Scientist: The target is an SRPBCC domain-containing protein from unclassified Halobacteriales, possibly just one domain of it.

Its sequence is MVALRLVGTPRRPRVTYISRRRRSAVTWHLRAETTVGASPSVVWSVLVDVESYPEWNPVLRVRGDLAEGERLWALLIDRDLPPTPFRPAVTRVDPGRELRWRTTFPLGTVTAEHSFRMEPAPEGTRFVQSEWFEGSLVDPVLRRLSGSVRRVFDRMNEAMAVRAPHLADADDTEG

The starting minibinder is MTAKQKAMEDLVDLLKEDGFTAEMYIDSLKNAVAARATRKGVTYELTIDEVDENDNLAFTVKEIK

Computed backbone of the complex, before any changes:
Amino acid sequence: MVALRLVGTPRRPRVTYISRRRRSAVTWHLRAETTVGASPSVVWSVLVDVESYPEWNPVLRVRGDLAEGERLWALLIDRDLPPTPFRPAVTRVDPGRELRWRTTFPLGTVTAEHSFRMEPAPEGTRFVQSEWFEGSLVDPVLRRLSGSVRRVFDRMNEAMAVRAPHLADADDTEG
Amino acid sequence: MTAKQKAMEDLVDLLKEDGFTAEMYIDSLKNAVAARATRKGVTYELTIDEVDENDNLAFTVKEIK
């Protein structure tokens, strides 16, 4: 359980899994959202500008081309975790609406699909991070680490909610 | 240069961009490519133990005391 309160619409995270037979078939879904006081297009522009992540994103660094089919380098640098590298492959680029990527670990032990979604809202954007996990090791790992994963989502969501409105204000003054 | 070495070079560059001091080396005993990375007085060892046919990597990260 992780508290997901940043701006406006705090909710306990939805943890959804589907257990069909054995634990190896369990699918975990972790979700966190926040309201960002900027339009979906502004939020998108912040999200895809991975070179600027060191300026605002406390938990993630990304290198590579955000185009469908491209493999990226990603590094989790959350203060409560060791630096954790992974190599997601981009599975969807829908500007202003959704960025998806998928990480597959060797031997099928874990497959994780991450989604960043932007939904229009009266105050700007509902920014949603979701991740779906499958694989033989997912259940024991996430029983231990789901709280840490949710905190990572929360910290990035908090940072987006600060960064995007600030950038929108700067664009208004751009001459 | 092996696939593991190239991958670790990329990772070391990414770590340095986030303020780590980082250095790659080969662990001959494990036949593994590794790096030591330090930031804010904490040192980690990162290793790439396996690269499969689909370019999926296995990573190990340990804090060094």

Where do they meet?

Colleague: On target strands bearing R61, R63, W73, L75 and P85, and on loops around R71, P83 and P106. The binder mainly uses its first helix and its third and fourth strands. All structures and binding outcomes here are computed, not measured.

Scientist: Does the binder variant L14F/E50L match, exceed or fall short of the starting design?

Colleague: It exceeds it in predicted binding and becomes the reference. On the helix, L14 packs against target R61, W73 and L75; the larger F14 ring also reaches V62, R63 and A74. On the third strand, L50 rests on target P106, which E50 only grazes. Both swaps add nonpolar contact, so either may contribute.

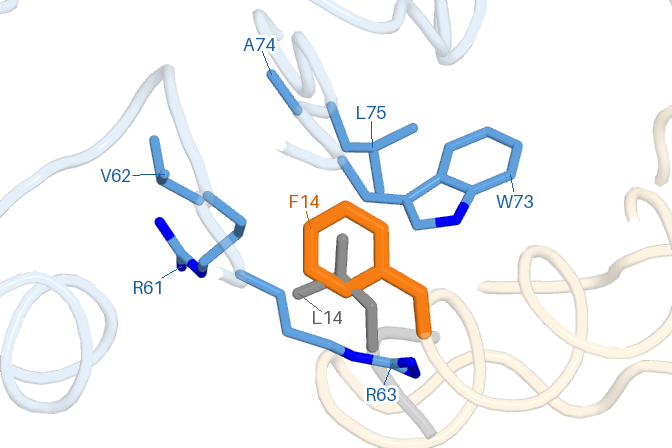
L14F beside target R61, V62, R63, W73, A74 and L75, with the old side chain gray, the new one orange and target residues blue. Dashes in these pictures mark polar contacts in a single prediction; some don't hold up in repeat predictions, and the text doesn't count them.

Scientist: Should I prioritize F14Q/N56Q?

Colleague: No, predicted binding falls. Q14 hydrogen-bonds to target R63 but covers less of the ring's patch. On the fourth strand, Q56 loses N56's packing against target T104 and P106. The pose also shifts, breaking binder E17's salt bridge to R63.

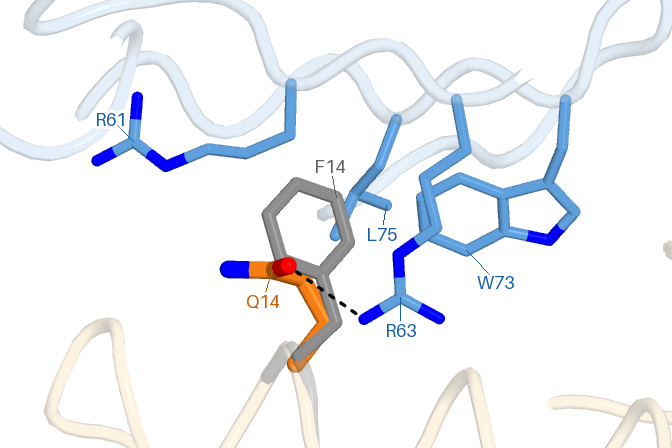
F14Q with target R61, R63, W73 and L75, the old binder laid onto the new pose.

Scientist: Would D18P/L57V disrupt binding?

Colleague: Yes, it is expected to weaken it. P18 touches target L75 but gives up D18's salt bridge to R61, and proline may strain the helix. On the fourth strand, L57 packs against target W73 and R87, whereas the shorter V57 only brushes the surface.

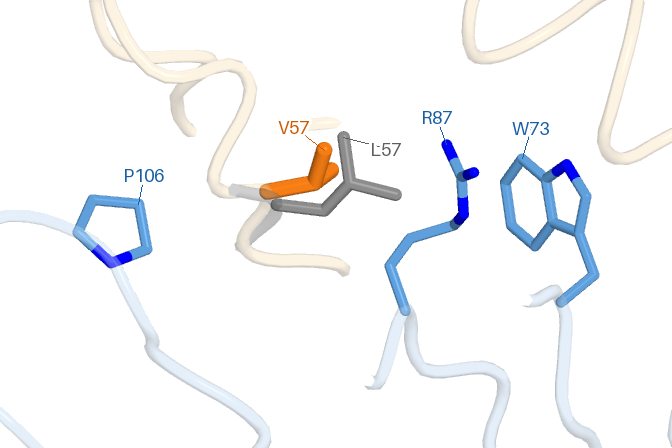
L57V with target W73, R87 and P106.

Scientist: How does L11Q/D49V compare with the reference?

Colleague: It falls far short in the prediction. Helix residue L11 lies against target W73 and P85; Q11 keeps only P85, and binder F59 also loses W73. Position 49 has no steady target contact either way, so I suspect the polar amide in a greasy spot.

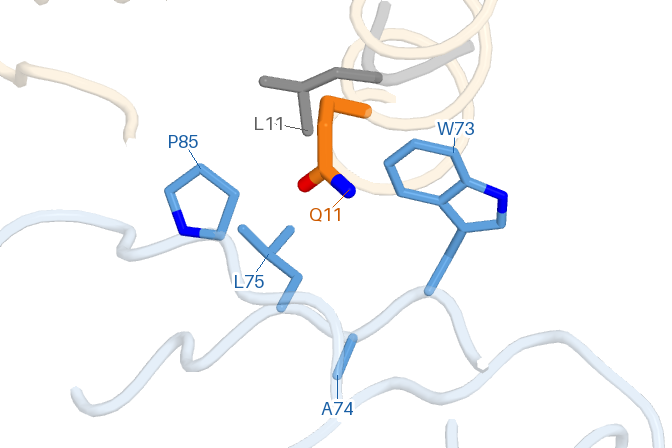
L11Q with target W73, A74, L75 and P85.

Scientist: Is D10W/N54D worth making?

Colleague: No, computed binding drops sharply. On the helix, W10 keeps D10's contact with target W73 and adds R63, while loop residue 54 keeps its backbone hydrogen bond to target R71. But binder L46, F59 and V61 lose contacts, perhaps because the bulky indole disturbs the fit.

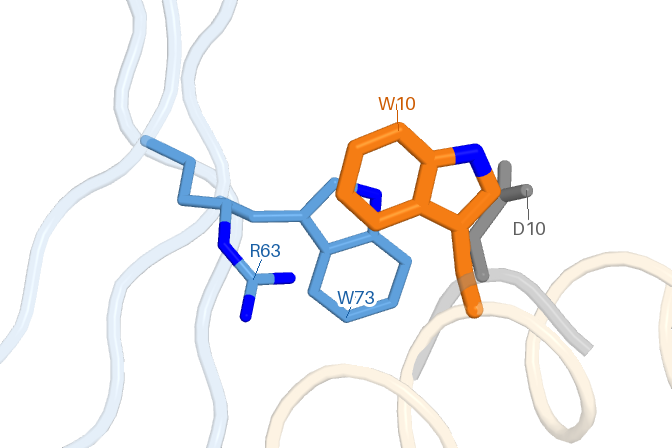
D10W with target R63 and W73.

Scientist: Would A7K/F14A interfere with binding?

Colleague: Yes, severely by prediction, and no reliable pose emerges. Alanine removes F14's broad packing, and lysine puts a long, charged chain where helix residue A7 skims target W73. Without a pose, either explanation is tentative.

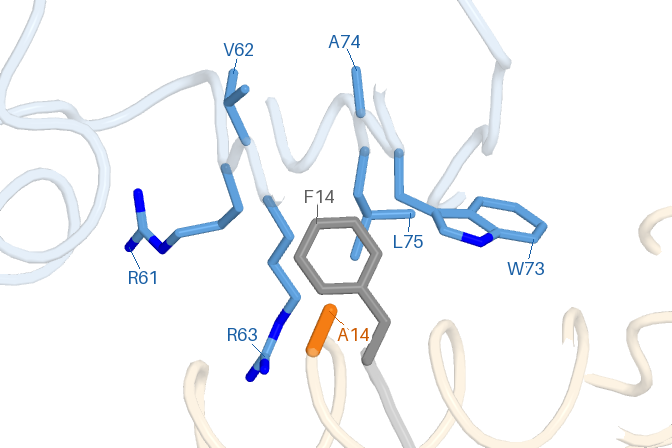
F14A with target R61, V62, R63, W73, A74 and L75.

Scientist: Does N56W/L57E retain the reference's binding?

Colleague: It is predicted to fall far short, with no trustworthy placement on the target. Tryptophan may be too large for N56's spot by target T104 and P106, and glutamate may poorly replace leucine against W73, even with R87 nearby.

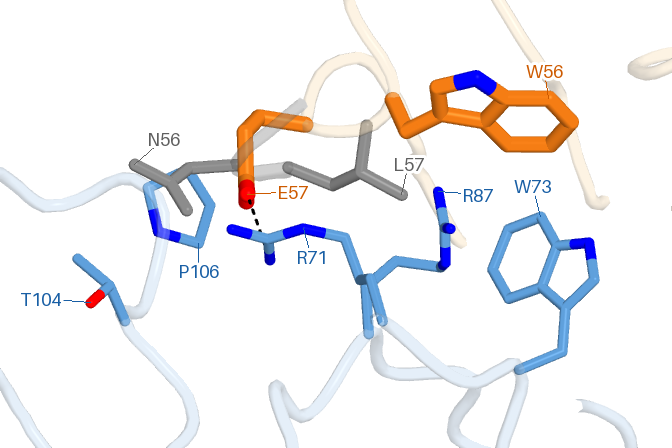
N56W/L57E with target R71, W73, R87, T104 and P106.

Scientist: Does L50E/F59Y deserve priority?

Colleague: No, modelled binding falls steeply. Restoring E50 forfeits the packing on target P106. On the fourth strand, Y59 still packs on target P85 and hydrogen-bonds to its backbone, but loses F59's contact with W73. Burying polar groups has a cost that one hydrogen bond may not repay.

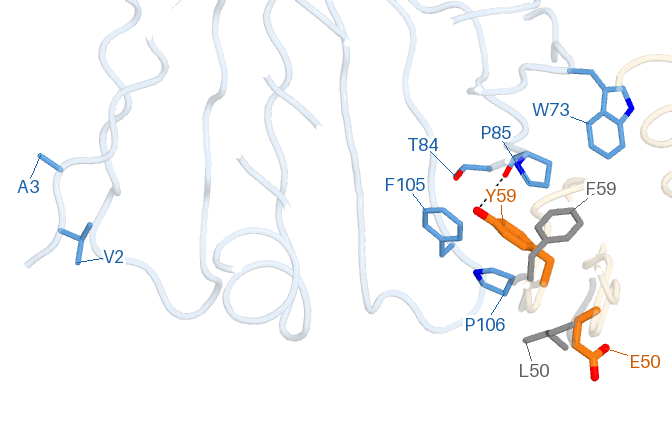
L50E/F59Y with target V2, A3, W73, T84, P85, F105 and P106.

Scientist: Would F14Q/N54Q disturb binding?

Colleague: Yes, the predicted loss is large. Of the ring's target contacts, Q14 keeps only R61 and L75. Binder positions 54 and 55 both lose their backbone hydrogen bonds to target R71, so helix and loop appear to loosen together.

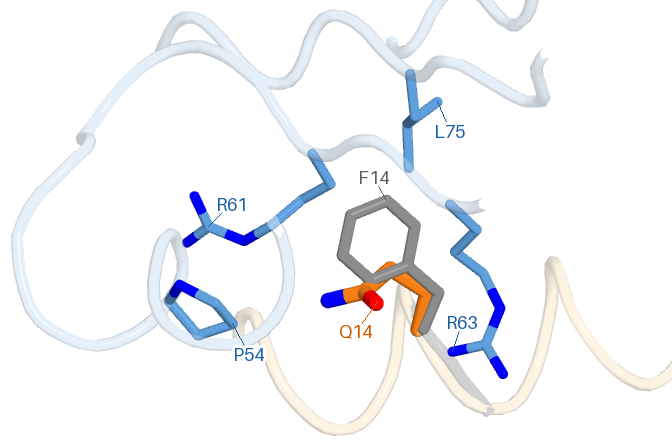
F14Q with target P54, R61, R63 and L75, the old binder laid onto the new pose.

Scientist: Where does E17Q/L46Y stand against the reference?

Colleague: It exceeds it in computed binding and takes over as the reference. On the third strand, Y46 keeps L46's packing on target P85 and adds a hydrogen bond to the backbone of P83. That plausibly outweighs two losses: helix residue 17's salt bridge to target R63, and binder V61's contact with P83.

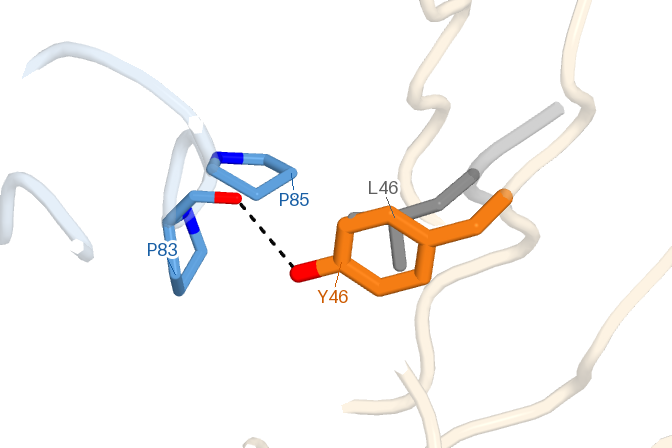
L46Y with target P83 and P85.

Scientist: Should I put Q17S/L57K on my list?

Colleague: No, expected binding declines. S17 hydrogen-bonds to target R63, which Q17 hardly reaches. However, K57 trades leucine's packing on target W73 and R87 for a positive charge near that arginine, making repulsion a likely cause.

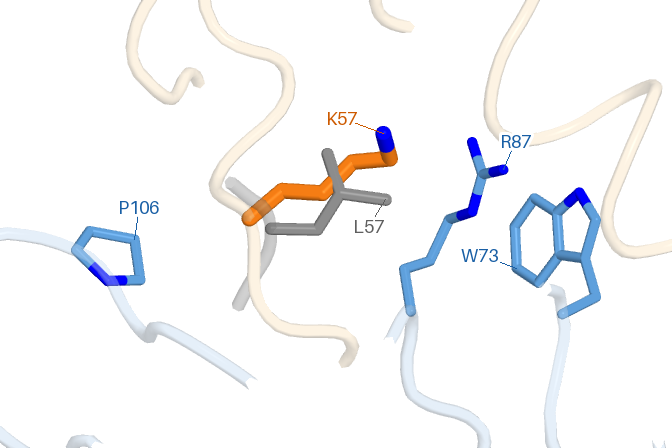
L57K with target W73, R87 and P106.

Scientist: Would F14A/S28F disrupt binding?

Colleague: Yes, heavily in the prediction. A14 merely grazes target R63, while binder L50 loses target L107 and binder F59 loses W73. Loop position 28 makes no steady target contact before or after, which points toward the missing ring at 14.

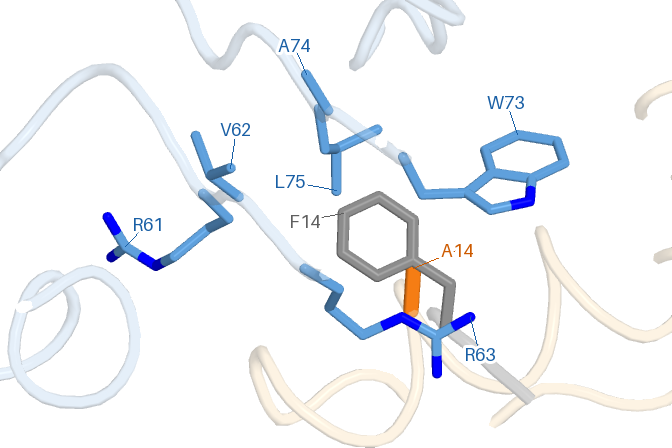
F14A with target R61, V62, R63, W73, A74 and L75.

Scientist: Does N56L/V61W match, beat or trail the reference?

Colleague: It trails far behind in modelled binding. L56 touches target T104 and P106 just as N56 does. At the far end of the same strand, W61 keeps V61's contact with target P82 and adds T84. These contacts don't explain the drop.

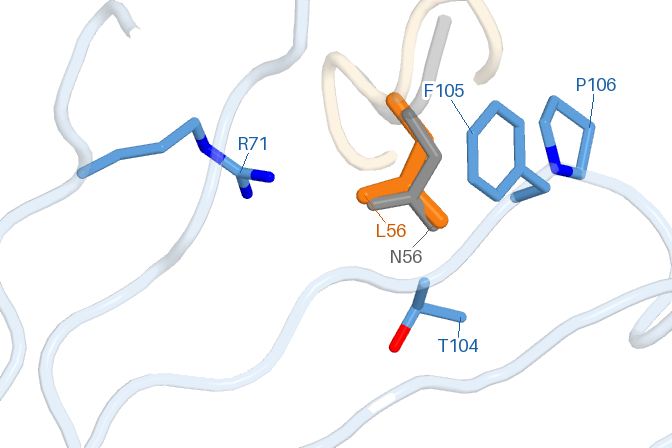
N56L with target R71, T104, F105 and P106.

Scientist: Should I favor D52E/V61A?

Colleague: No, predicted binding goes down. On the third strand, D52 scarcely meets target P106, whereas the longer E52 packs on it and hydrogen-bonds to the backbone of L107. A61 still touches target P82. Its smaller surface might matter, but the contacts give no clear cause.

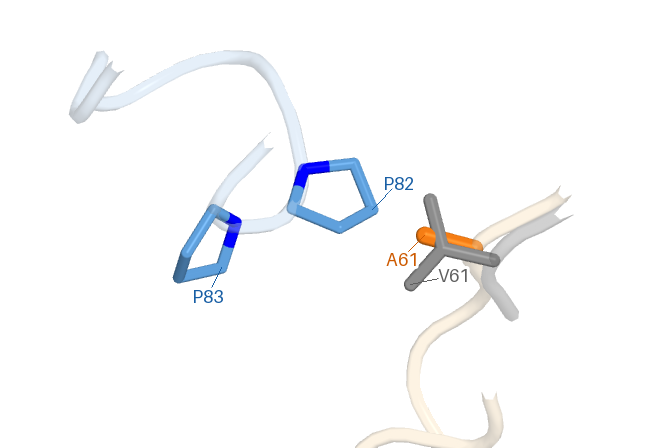
V61A with target P82 and P83.

Scientist: Would L50N/D52E harm binding?

Colleague: Yes, the computed loss is large. E52 makes the same new contacts, but polar N50 keeps only target P106 and loses L107. Binder D55 also lets go of target R71, and binder L57 of W73 and R87. Leucine at 50 may help seat this whole edge.

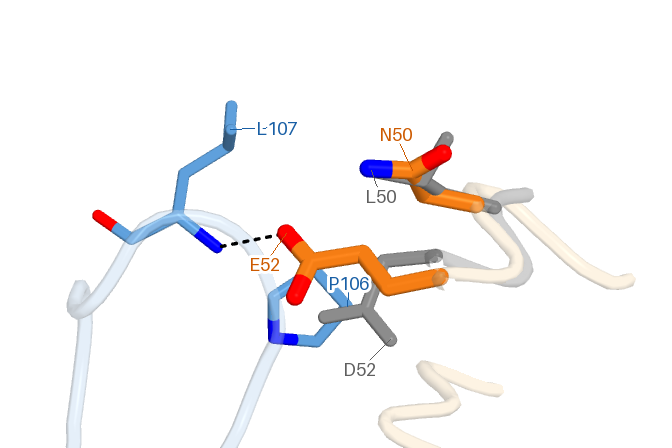
L50N/D52E with target P106 and L107.

Scientist: Does E9A/F59V retain, exceed or fall short of the reference's binding?

Colleague: It is predicted to exceed it and becomes the reference. Helix position 9 has no steady target contact either way. V59 keeps target P85 but gives up W73, so that contact of F59 appears dispensable here. Alanine suits helices and valine suits strands, which might help, though the contacts don't account for the gain.

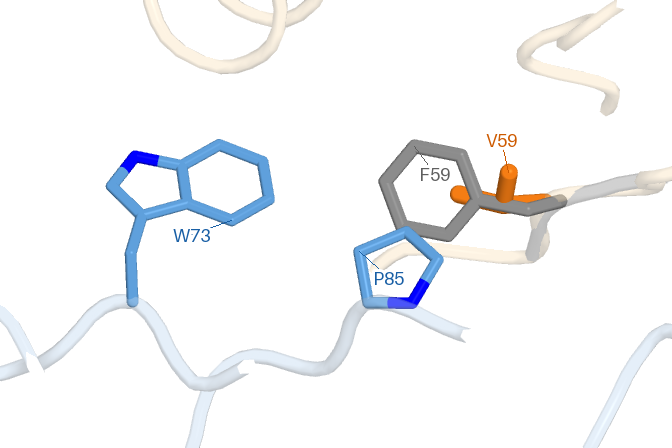
F59V with target W73 and P85.

Scientist: Which design comes out best overall?

Colleague: That one, carrying E9A/L14F/E17Q/L46Y/E50L/F59V. Its predicted binding is far better than the starting design's, and its modelled interface is confident.

Its sequence is MTAKQKAMADLVDFLKQDGFTAEMYIDSLKNAVAARATRKGVTYEYTIDLVDENDNLAVTVKEIK

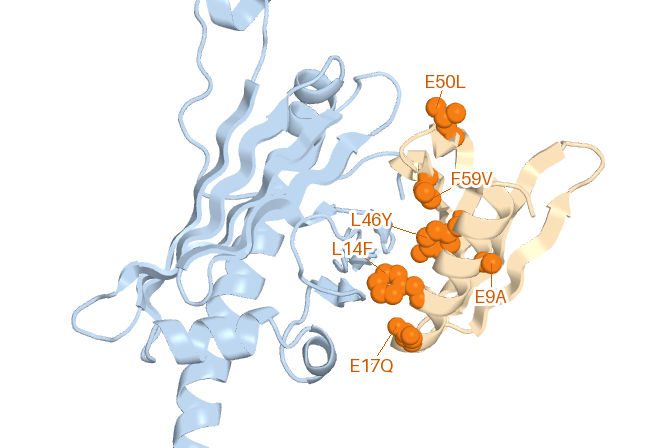
The final complex, with the target pale blue, the binder pale orange and side chains that differ from the start as orange spheres.

Scientist: So what does this target want from a binder?

Colleague: The predictions favor nonpolar packing with a few well-placed polar contacts. On the binder's helix, that means phenylalanine at 14 over target R61, R63, W73 and L75, leucine at 11 against W73 and P85, and aspartate at 18 paired with R61.

On the binder's strands, they favor tyrosine at 46 reaching the backbone of target P83, leucine at 50 on P106 and L107, and leucine at 57 on W73 and R87. Valine serves at 59 and 61, and asparagine at 56. Binder N54 and D55 hold target R71 through backbone hydrogen bonds.

They disfavor small or polar residues at binder position 14, polar ones at 11 and 50, shorter or charged ones at 57, proline at 18, and tryptophan at 10, 56 or 61. Because the swaps come in pairs, each preference is an inference, and an added hydrogen bond alone is no assurance of better predicted binding.